A nanobody against a YbjN domain-containing protein

The starting design was a nanobody modelled against a YbjN domain-containing protein from Actinomycetota, with CDR3 lying across the target's strands and CDR2 reaching the neighbouring loops and helical residues.

Target sequence: MSDALDPAQLAELERSIDGWLAELLNEYDHIAAVDRDEGDVIRWYVRMIGEEKDFTTVWMTLGQRTLRYETYVMPAPEENERALYENLLRRNEKLTGVHFSIGGEDAVFLRGEMATHLVDKDDIDRILGTVYATVEQCFRSLLAIGFASKFSGN

Starting nanobody: QVQLVESGGGVVQTGDSLMLSCTVSGHTSNIYVAGWFRQTPRKQREFVAAIYSKYDITIYGNSVKGRFTVSRDNAKNMVYLRMNSLKPEDTAVYFCAVVLGELGPYFEPQAYDYWGQGTQVTVSS

Co-folded model of the target and the binder:
């Protein structure tokens, strides 16, 4: 059961996350940019550069109860849907703090959430690292399943 | 520093075909995804089609799948949308968009850095 942060606590955490992401941007070569949403939503876009998937951008949304994070992995598969979805479900069994899901336009996402009141810098670091590593480990295999007739294995 | 200009819009009849072109100019060497969106009055921009340059993967919105084809000519820096079997429901302003790195999913307008001004397509019954 998560405890909701009041507006002052939320603003303080927002400032902390700004600072932690600035530190991580300087600390890791694969973190290329951190941008903010321009609207009313408290959201960061953390852009990461990979070797297997050229770009992995994490959307982090801060709410009073829940920090939600997600990345778009690949389009909806054009073929071998059963094999792809089974692969994703079996990977979910071995993941901690993130899971694959079907999102908008039936695209594949990697998503997670944690209680807002528990968030510290180590959590932000872990979230980004877990998403990055998971996408890097699976992206080419998933494309090879879902787009087998078009994907050459590059 | 990327500029996009759509062309090829116009008034057509139900069942007709039309091809839209998007000329991409400026610093174009790193275009990762090119997409087409459409918008009717009082509605959000609707995803139509996208093409990933590196993997030659094309994706279509459900309402246009099987009728529309997106393609790209990298030598000419052009993106195309061929629209077949047009319906009155396809009437909209069509926009092309590109992103140099992937900011989000291809179907979200906020995932794209650069947008054209749009071209009107009107399909008469």
């Amino acid at each position: 059961m998560s405890d909701a942060l009041d507006p002052a606590q939320l603003a303080e955490l927002e400032r902390s996350i700004d600072g932690w992401l600035a530190e991580l941007l300087n600390e890791y070569d694969h973190i290329a940019a951190v941008d903010r949403d321009e609207g009313d939503v408290i959201r960061w876009y953390v852009r990461m550069i990979g070797e297997e998937k050229d770009f992995t951008t994490v959307w982090m949304t801060l709410g009073q109860r829940t920090l939600r994070y997600e990345t778009y992995v690949m389009p909806a598969p054009e073929e071998n849907e059963r094999a792809l979805y089974e692969n994703l479900l079996r990977r979910n069994e071995k993941l901690t703090g993130v899971h694959f899901s079907i999102g908008g336009e039936d695209a594949v996402f990697l998503r997670g959430e944690m209680a807002t009141h528990l968030v510290d810098k180590d959590d932000i670091d872990r979230i980004l690292g877990t998403v990055y590593a998971t996408v890097e480990q699976c992206f080419r295999s998933l494309l090879a399943i879902g787009f087998a007739s078009k994907f050459s294995g590059n | 520093q990327v500029q996009l200009v759509e062309s090829g819009g116009g008034v057509v009849q139900t069942g007709d075909s039309l091809m839209l072109s998007c000329t991409v100019s400026g610093h174009t060497s790193n275009i990762y995804v090119a997409g087409w969106f459409r918008q009717t009055p009082r509605k959000q921009r609707e995803f139509v089609a996208a093409i990933y340059s590196k993997y030659d993967i094309t994706i279509y919105g459900n309402s246009v799948k099987g009728r529309f084809t997106v393609s790209r000519d990298n030598a000419k820096n052009m993106v195309y949308l061929r629209m077949n079997s047009l319906k009155p429901e396809d009437t909209a302003v069509y926009f092309c968009a590109v992103v140099l790195g992937e900011l989000g999913p291809y179907f979200e307008p906020q995932a794209y850095d650069y947008w054209g001004q749009g071209t009107q397509v009107t399909v008469s019954s």

Numbering runs sequentially along each chain rather than by an antibody scheme. In CDR3, Glu102 formed a salt bridge with target Lys53, and the backbone at Glu102 and Leu103 hydrogen-bonded to target Thr57 and Trp59. The binder's Pro105, Tyr106 and Phe107 covered a patch including target Tyr72, Pro75 and Phe109. From CDR2, Tyr52 hydrogen-bonded to target Tyr72, Lys54 paired with target Asp54, and Tyr55 and Ile57 met the hydrophobic surface around target Leu143, Phe147 and Phe151.

All structures and effects on binding were computed, and none has been tested experimentally. Each candidate was made from, and compared with, the best design up to that point, called the parent sequence.

1. Introducing P105F was predicted to loosen the nanobody's grip greatly. The CDR3 proline had nestled among target Trp59, Tyr72 and Phe109, whereas the phenylalanine candidate could not be placed reliably. The larger ring may not have fitted there, or the loop may have depended on proline's restricted backbone.

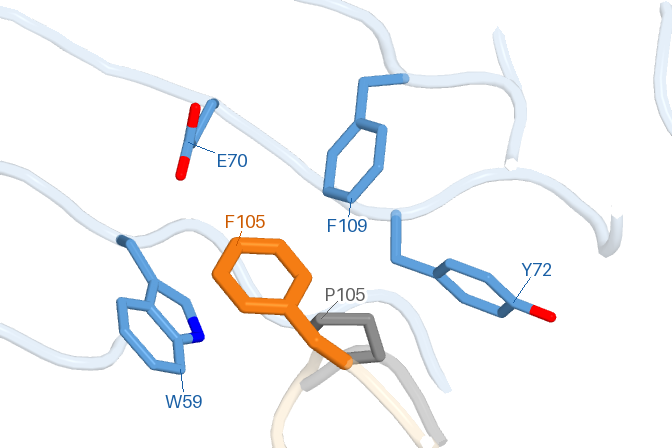
P105F beside target Trp59, Glu70, Tyr72 and Phe109, with the old side chain gray, the new one orange and target residues blue. Here and below, any dashes link polar atoms that lie close in one sampled model; some don't hold up in repeat predictions, and the text doesn't count them.

2. The G104M form was expected to hold the target about as tightly as the parent sequence. This CDR3 glycine had only grazed target Trp59 and Tyr72, while methionine lay against target Tyr45 and Trp59. CDR2 gained contacts too, but binder Glu102 lost its salt bridge and binder Gln110 left target Trp59, so gains and losses may have cancelled. Glycine was retained.

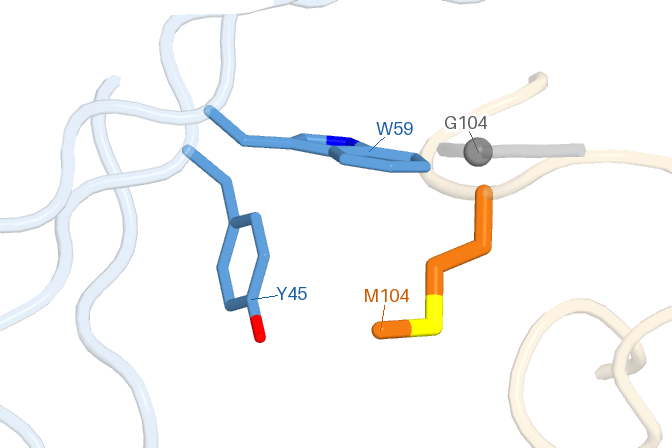
G104M with target Tyr45 and Trp59.

3. For E102D, predicted binding fell sharply. Aspartate kept the salt bridge to target Lys53, the packing against Phe55 and the backbone hydrogen bond to Thr57, but no longer touched target Tyr72. It carries the same charge on a side chain one methylene shorter, which suggested that reach mattered here.

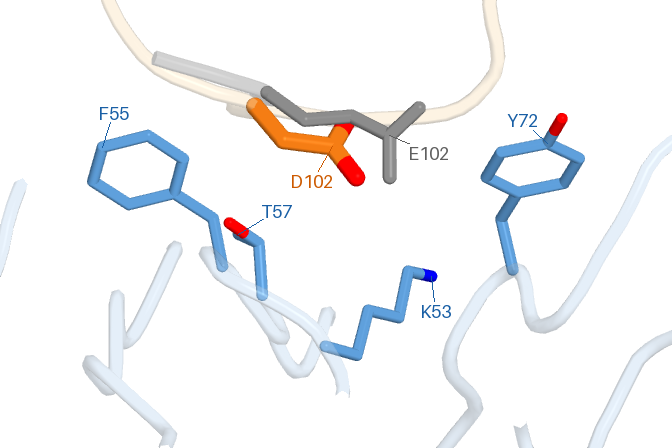
E102D with target Lys53, Phe55, Thr57 and Tyr72.

4. With L100Y in place, modelled binding was stronger, and this candidate became the parent sequence. Both leucine and tyrosine merely brushed target Phe55 from this CDR3 position. Elsewhere, binder Tyr32 and Lys54 stopped packing against target Asp54, and binder Tyr55 left target Phe139. These contacts did not explain the gain.

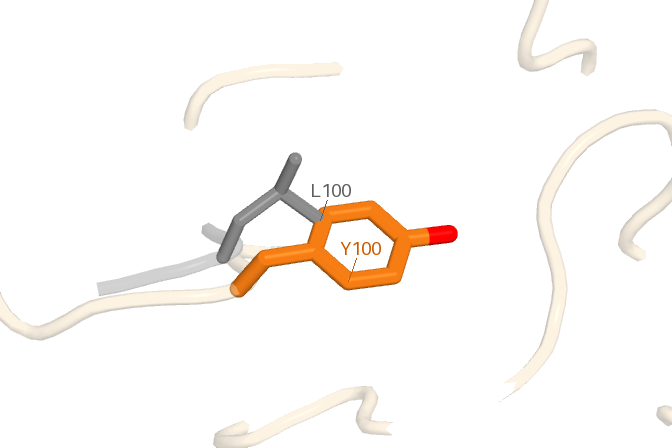
L100Y, with no target residue near enough to be drawn.

5. Carrying Y52F, the complex appeared less stable in the model. Removing the hydroxyl from this CDR2 residue removed its hydrogen bond to target Tyr72. The remaining ring settled against target Pro75, and binder Ile59 picked up target Phe147, but the added hydrophobic contact apparently did not replace the polar one.

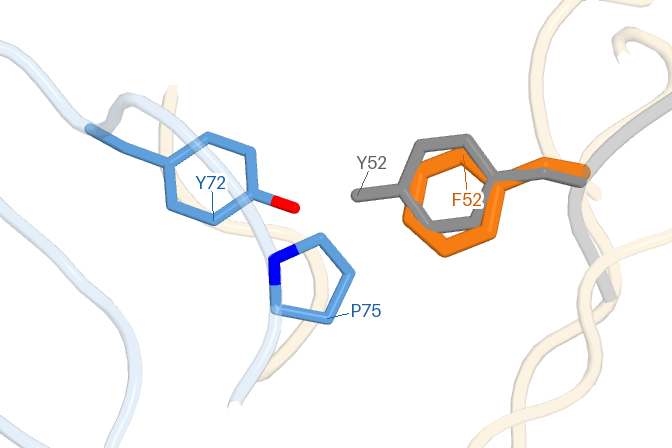
Y52F with target Tyr72 and Pro75.

6. Adding G104A to the parent sequence improved its predicted grip, and the substitution was carried forward with L100Y. The new methyl group rested on target Trp59, which glycine had hardly reached. Binder Tyr32 and Lys54 regained their packing against target Asp54, and binder Tyr55 exchanged contact with target Phe151 for a hydrogen bond to the Asp54 backbone. Alanine plausibly filled a small gap or steadied the loop, without disturbing the Glu102 salt bridge as methionine had.

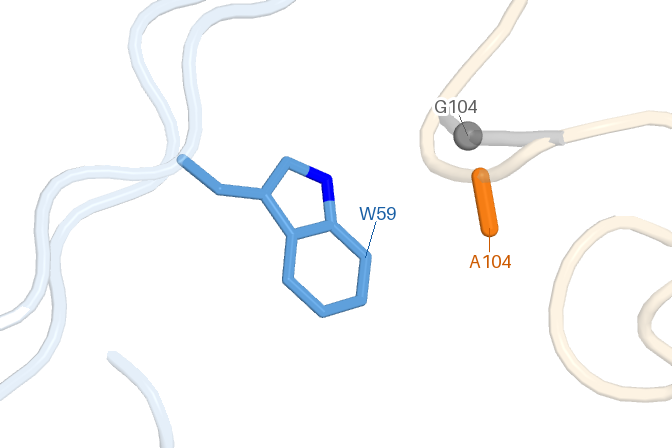
G104A with target Trp59.

7. The Q110K candidate was computed to bind about as tightly as the parent sequence and was not kept. Glutamine in CDR3 had only skimmed target Trp59; lysine packed against it but brought a positive charge near target Arg43, perhaps offsetting the benefit. Binder Ile57 also traded contact with target Pro75 for Leu143.

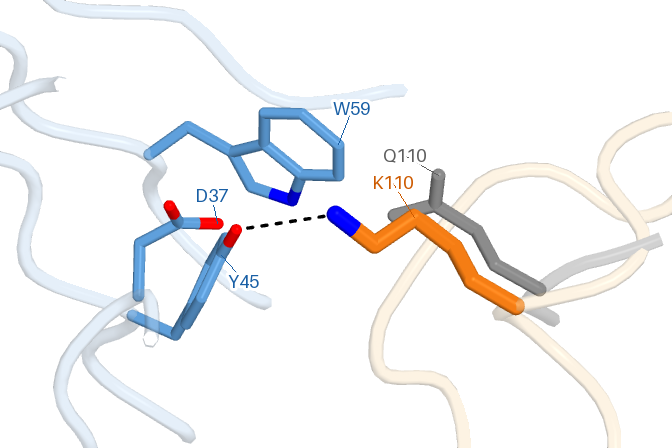
Q110K with target Asp37, Tyr45 and Trp59.

8. Binding was expected to decrease with D56Y. The CDR2 aspartate had been at the edge of contact with target Lys150, and tyrosine found no consistent partner. Its neighbours rearranged, with binder Lys54 and Tyr55 gaining hydrogen bonds to the target's Glu52 backbone and Arg140, respectively, while giving up contacts at target Asp54. Losing a negative charge near Lys150 may have contributed, though the contacts gave no clear cause.

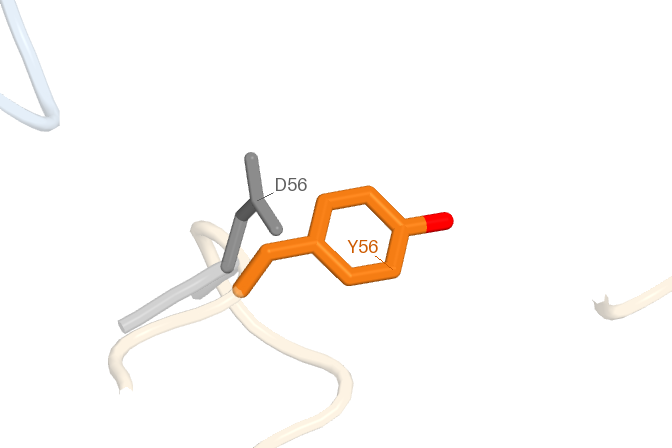
D56Y, with no target residue close enough to show.

9. With L103V, predicted binding stayed about the same, and leucine was retained. Either side chain lay against target Tyr45 and Arg47, and the backbone hydrogen bond to target Trp59 persisted. Although some CDR2 contacts shifted, the smaller aliphatic residue seemed able to do the same job in CDR3.

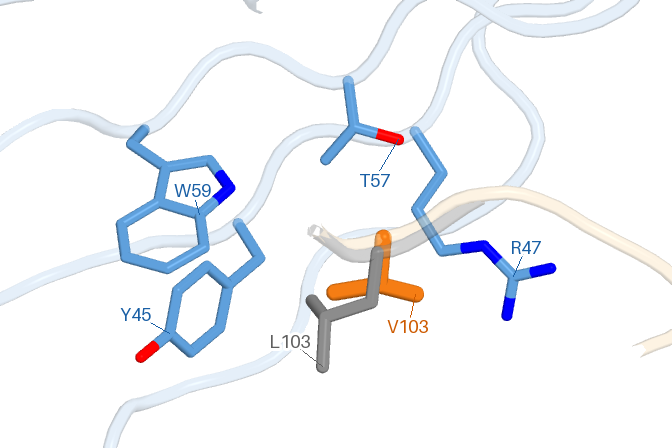
L103V with target Tyr45, Arg47, Thr57 and Trp59.

10. The modelled complex carrying F107Q looked far less stable. Phenylalanine had lain over target Gly104, Glu105 and Phe109, and with glutamine no dependable binding arrangement emerged. A glycine leaves the backbone open to a flat ring, and a flexible polar amide was probably a poor replacement on that surface.

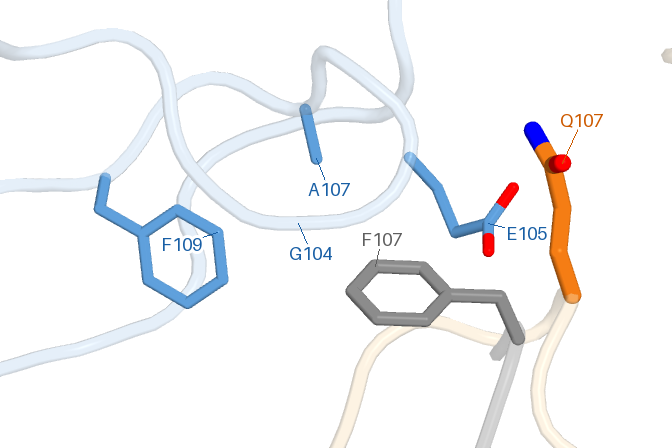
F107Q with target Gly104, Glu105, Ala107 and Phe109.

11. Putting Y106R into the parent sequence greatly weakened its predicted hold. Tyrosine had packed against target Tyr72 and Pro75, whereas the arginine candidate had no trustworthy placement. Aromatic rings pair well with both residues, and this largely nonpolar patch probably offered little compensation for burying a charge.

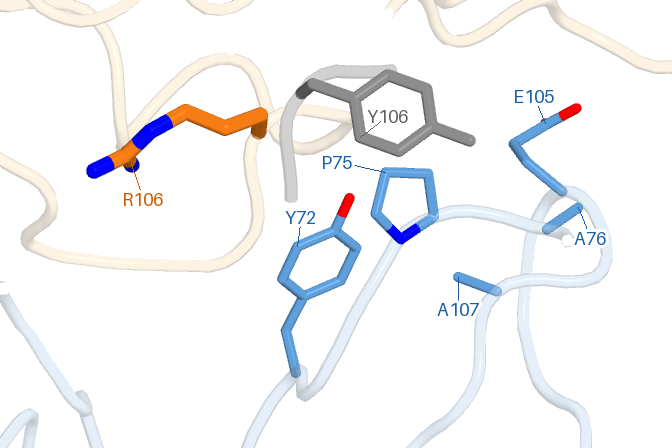
Y106R with target Tyr72, Pro75, Ala76, Glu105 and Ala107.

12. The E102S form was predicted to grip far less tightly. Serine preserved the backbone hydrogen bond to target Thr57 but lost the salt bridge to Lys53 and the packing against Phe55 and Tyr72, and several CDR2 contacts shifted. Together with the aspartate result, this suggested that the site needed glutamate's length, probably along with its charge.

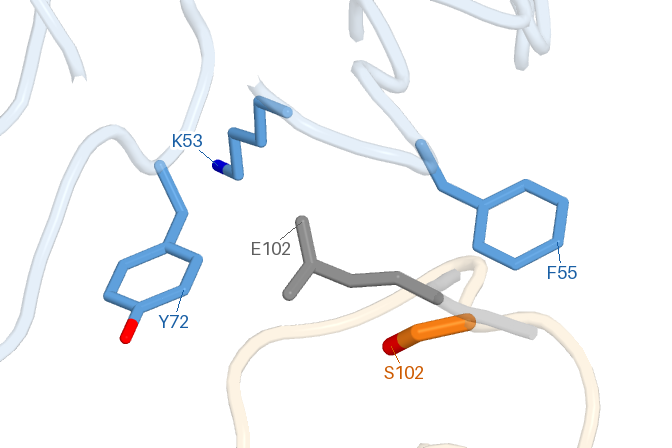
E102S with target Lys53, Phe55 and Tyr72.

13. For Y106K, expected binding dropped far below that of the parent sequence. The ring that had met target Tyr72 and Pro75 was gone, and again the nanobody could not be positioned with confidence. Neither lysine nor arginine stood in for tyrosine despite the nearby target Glu105, which pointed to ring packing as the important feature.

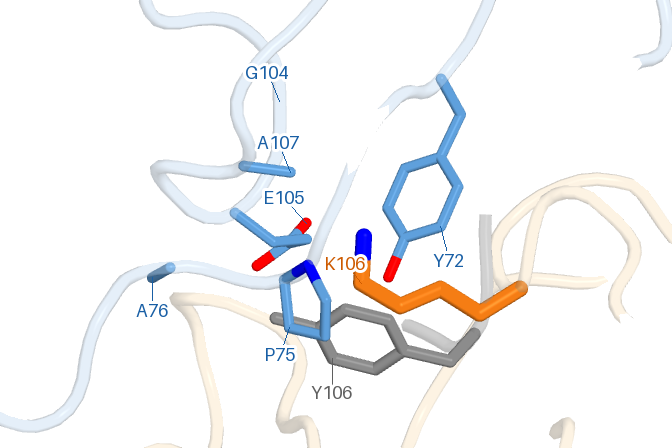
Y106K with target Tyr72, Pro75, Glu105 and their neighbours.

14. With A104T in place, computed binding was weaker. Threonine touched target Trp59 as alanine had, and no other contact changed to account for the decline. Since the larger, unbranched methionine had roughly matched glycine, size alone seemed an incomplete explanation. Branching next to the backbone, or a hydroxyl beside the indole, may have been unfavourable.

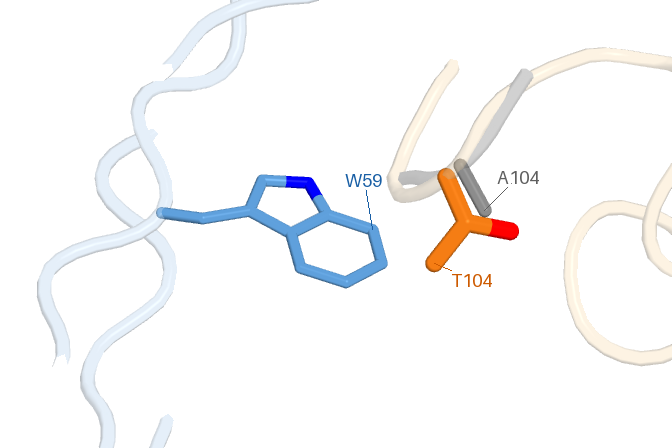
A104T with target Trp59.

15. Carrying V99A, the complex was predicted to be more stable, and this candidate became the parent sequence. Neither residue, at the base of CDR3, made lasting contact with the target. Elsewhere, binder Gln110 gained a hydrogen bond to target Tyr45, the backbone of binder Asp56 bonded to target Lys150, and binder Tyr55 returned to target Phe151. Some CDR2 contacts with target Asp54 and Phe139 were lost. The benefit was presumably indirect, perhaps through a change in how CDR3 sat.

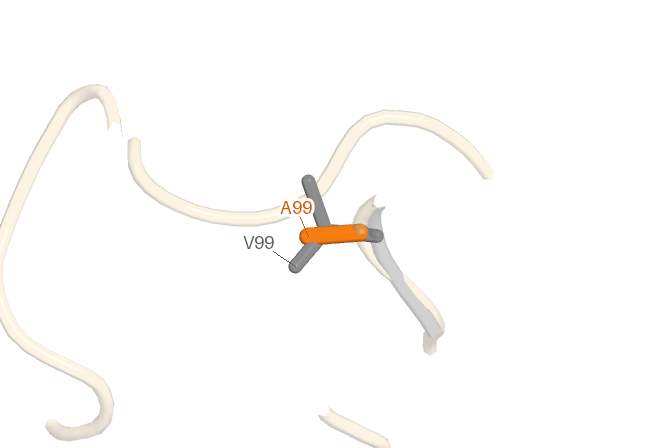
V99A, with no target residue within drawing range.

16. Grafting E102D onto this parent sequence greatly loosened its predicted grip. Aspartate still paired with target Lys53, hydrogen-bonded to Thr57 and now touched Phe55, but again lost target Tyr72. Binder Leu103 also came away from target Arg47. A large penalty in both backgrounds strengthened the inference that charge could not make up for a shorter side chain.

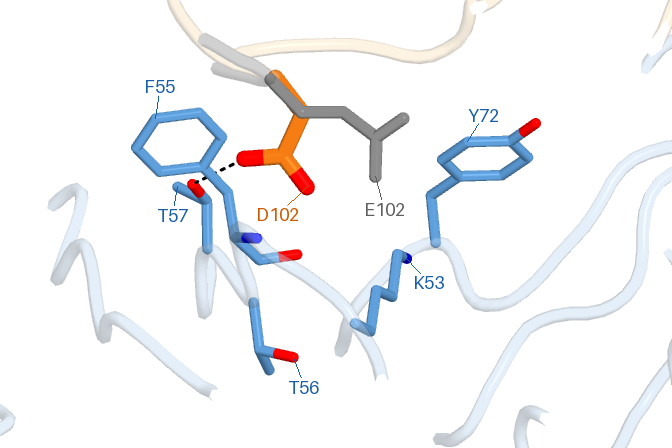
E102D with target Lys53, Phe55, Thr56, Thr57 and Tyr72.

The best design overall was V99A/L100Y/G104A. It was predicted to bind far better than the starting nanobody, and its interface was modelled with confidence.

Final nanobody: QVQLVESGGGVVQTGDSLMLSCTVSGHTSNIYVAGWFRQTPRKQREFVAAIYSKYDITIYGNSVKGRFTVSRDNAKNMVYLRMNSLKPEDTAVYFCAVAYGELAPYFEPQAYDYWGQGTQVTVSS

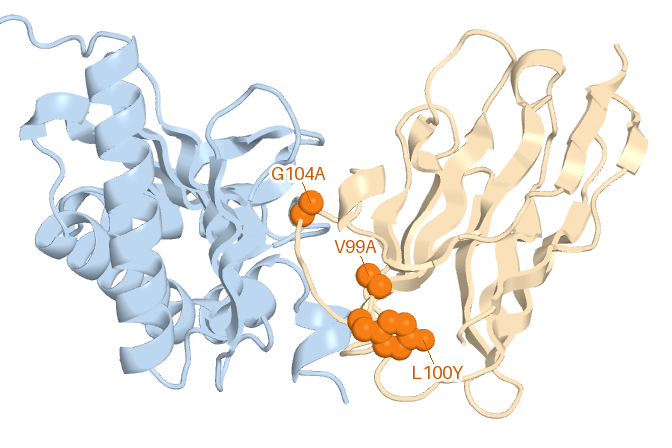
The final complex, with the target pale blue, the binder pale orange and the V99A/L100Y/G104A side chains as orange spheres.

Taken together, the predictions favoured a binder whose interface was carried by CDR3 positions 102 to 107. They preferred glutamate at 102, long enough to reach both target Lys53 and Tyr72, and an aliphatic residue at 103, where leucine and valine served about equally. Alanine suited position 104, against target Trp59. Proline at 105 and aromatic rings at 106 and 107 covered the target surface around Tyr72, Pro75, Gly104 and Phe109. In CDR2, the models preferred the hydroxyl of Tyr52, and aspartate over tyrosine at 56; the Lys54 salt bridge and the hydrophobic contacts of Tyr55, Ile57 and Ile59 were present in the final design but never probed directly. Binder Ala99 and Tyr100 were favoured despite having little or no contact with the target. The changes most strongly disfavoured were shortening Glu102, replacing Pro105 with a bulky ring, and exchanging the aromatics at 106 and 107 for positively charged or polar side chains.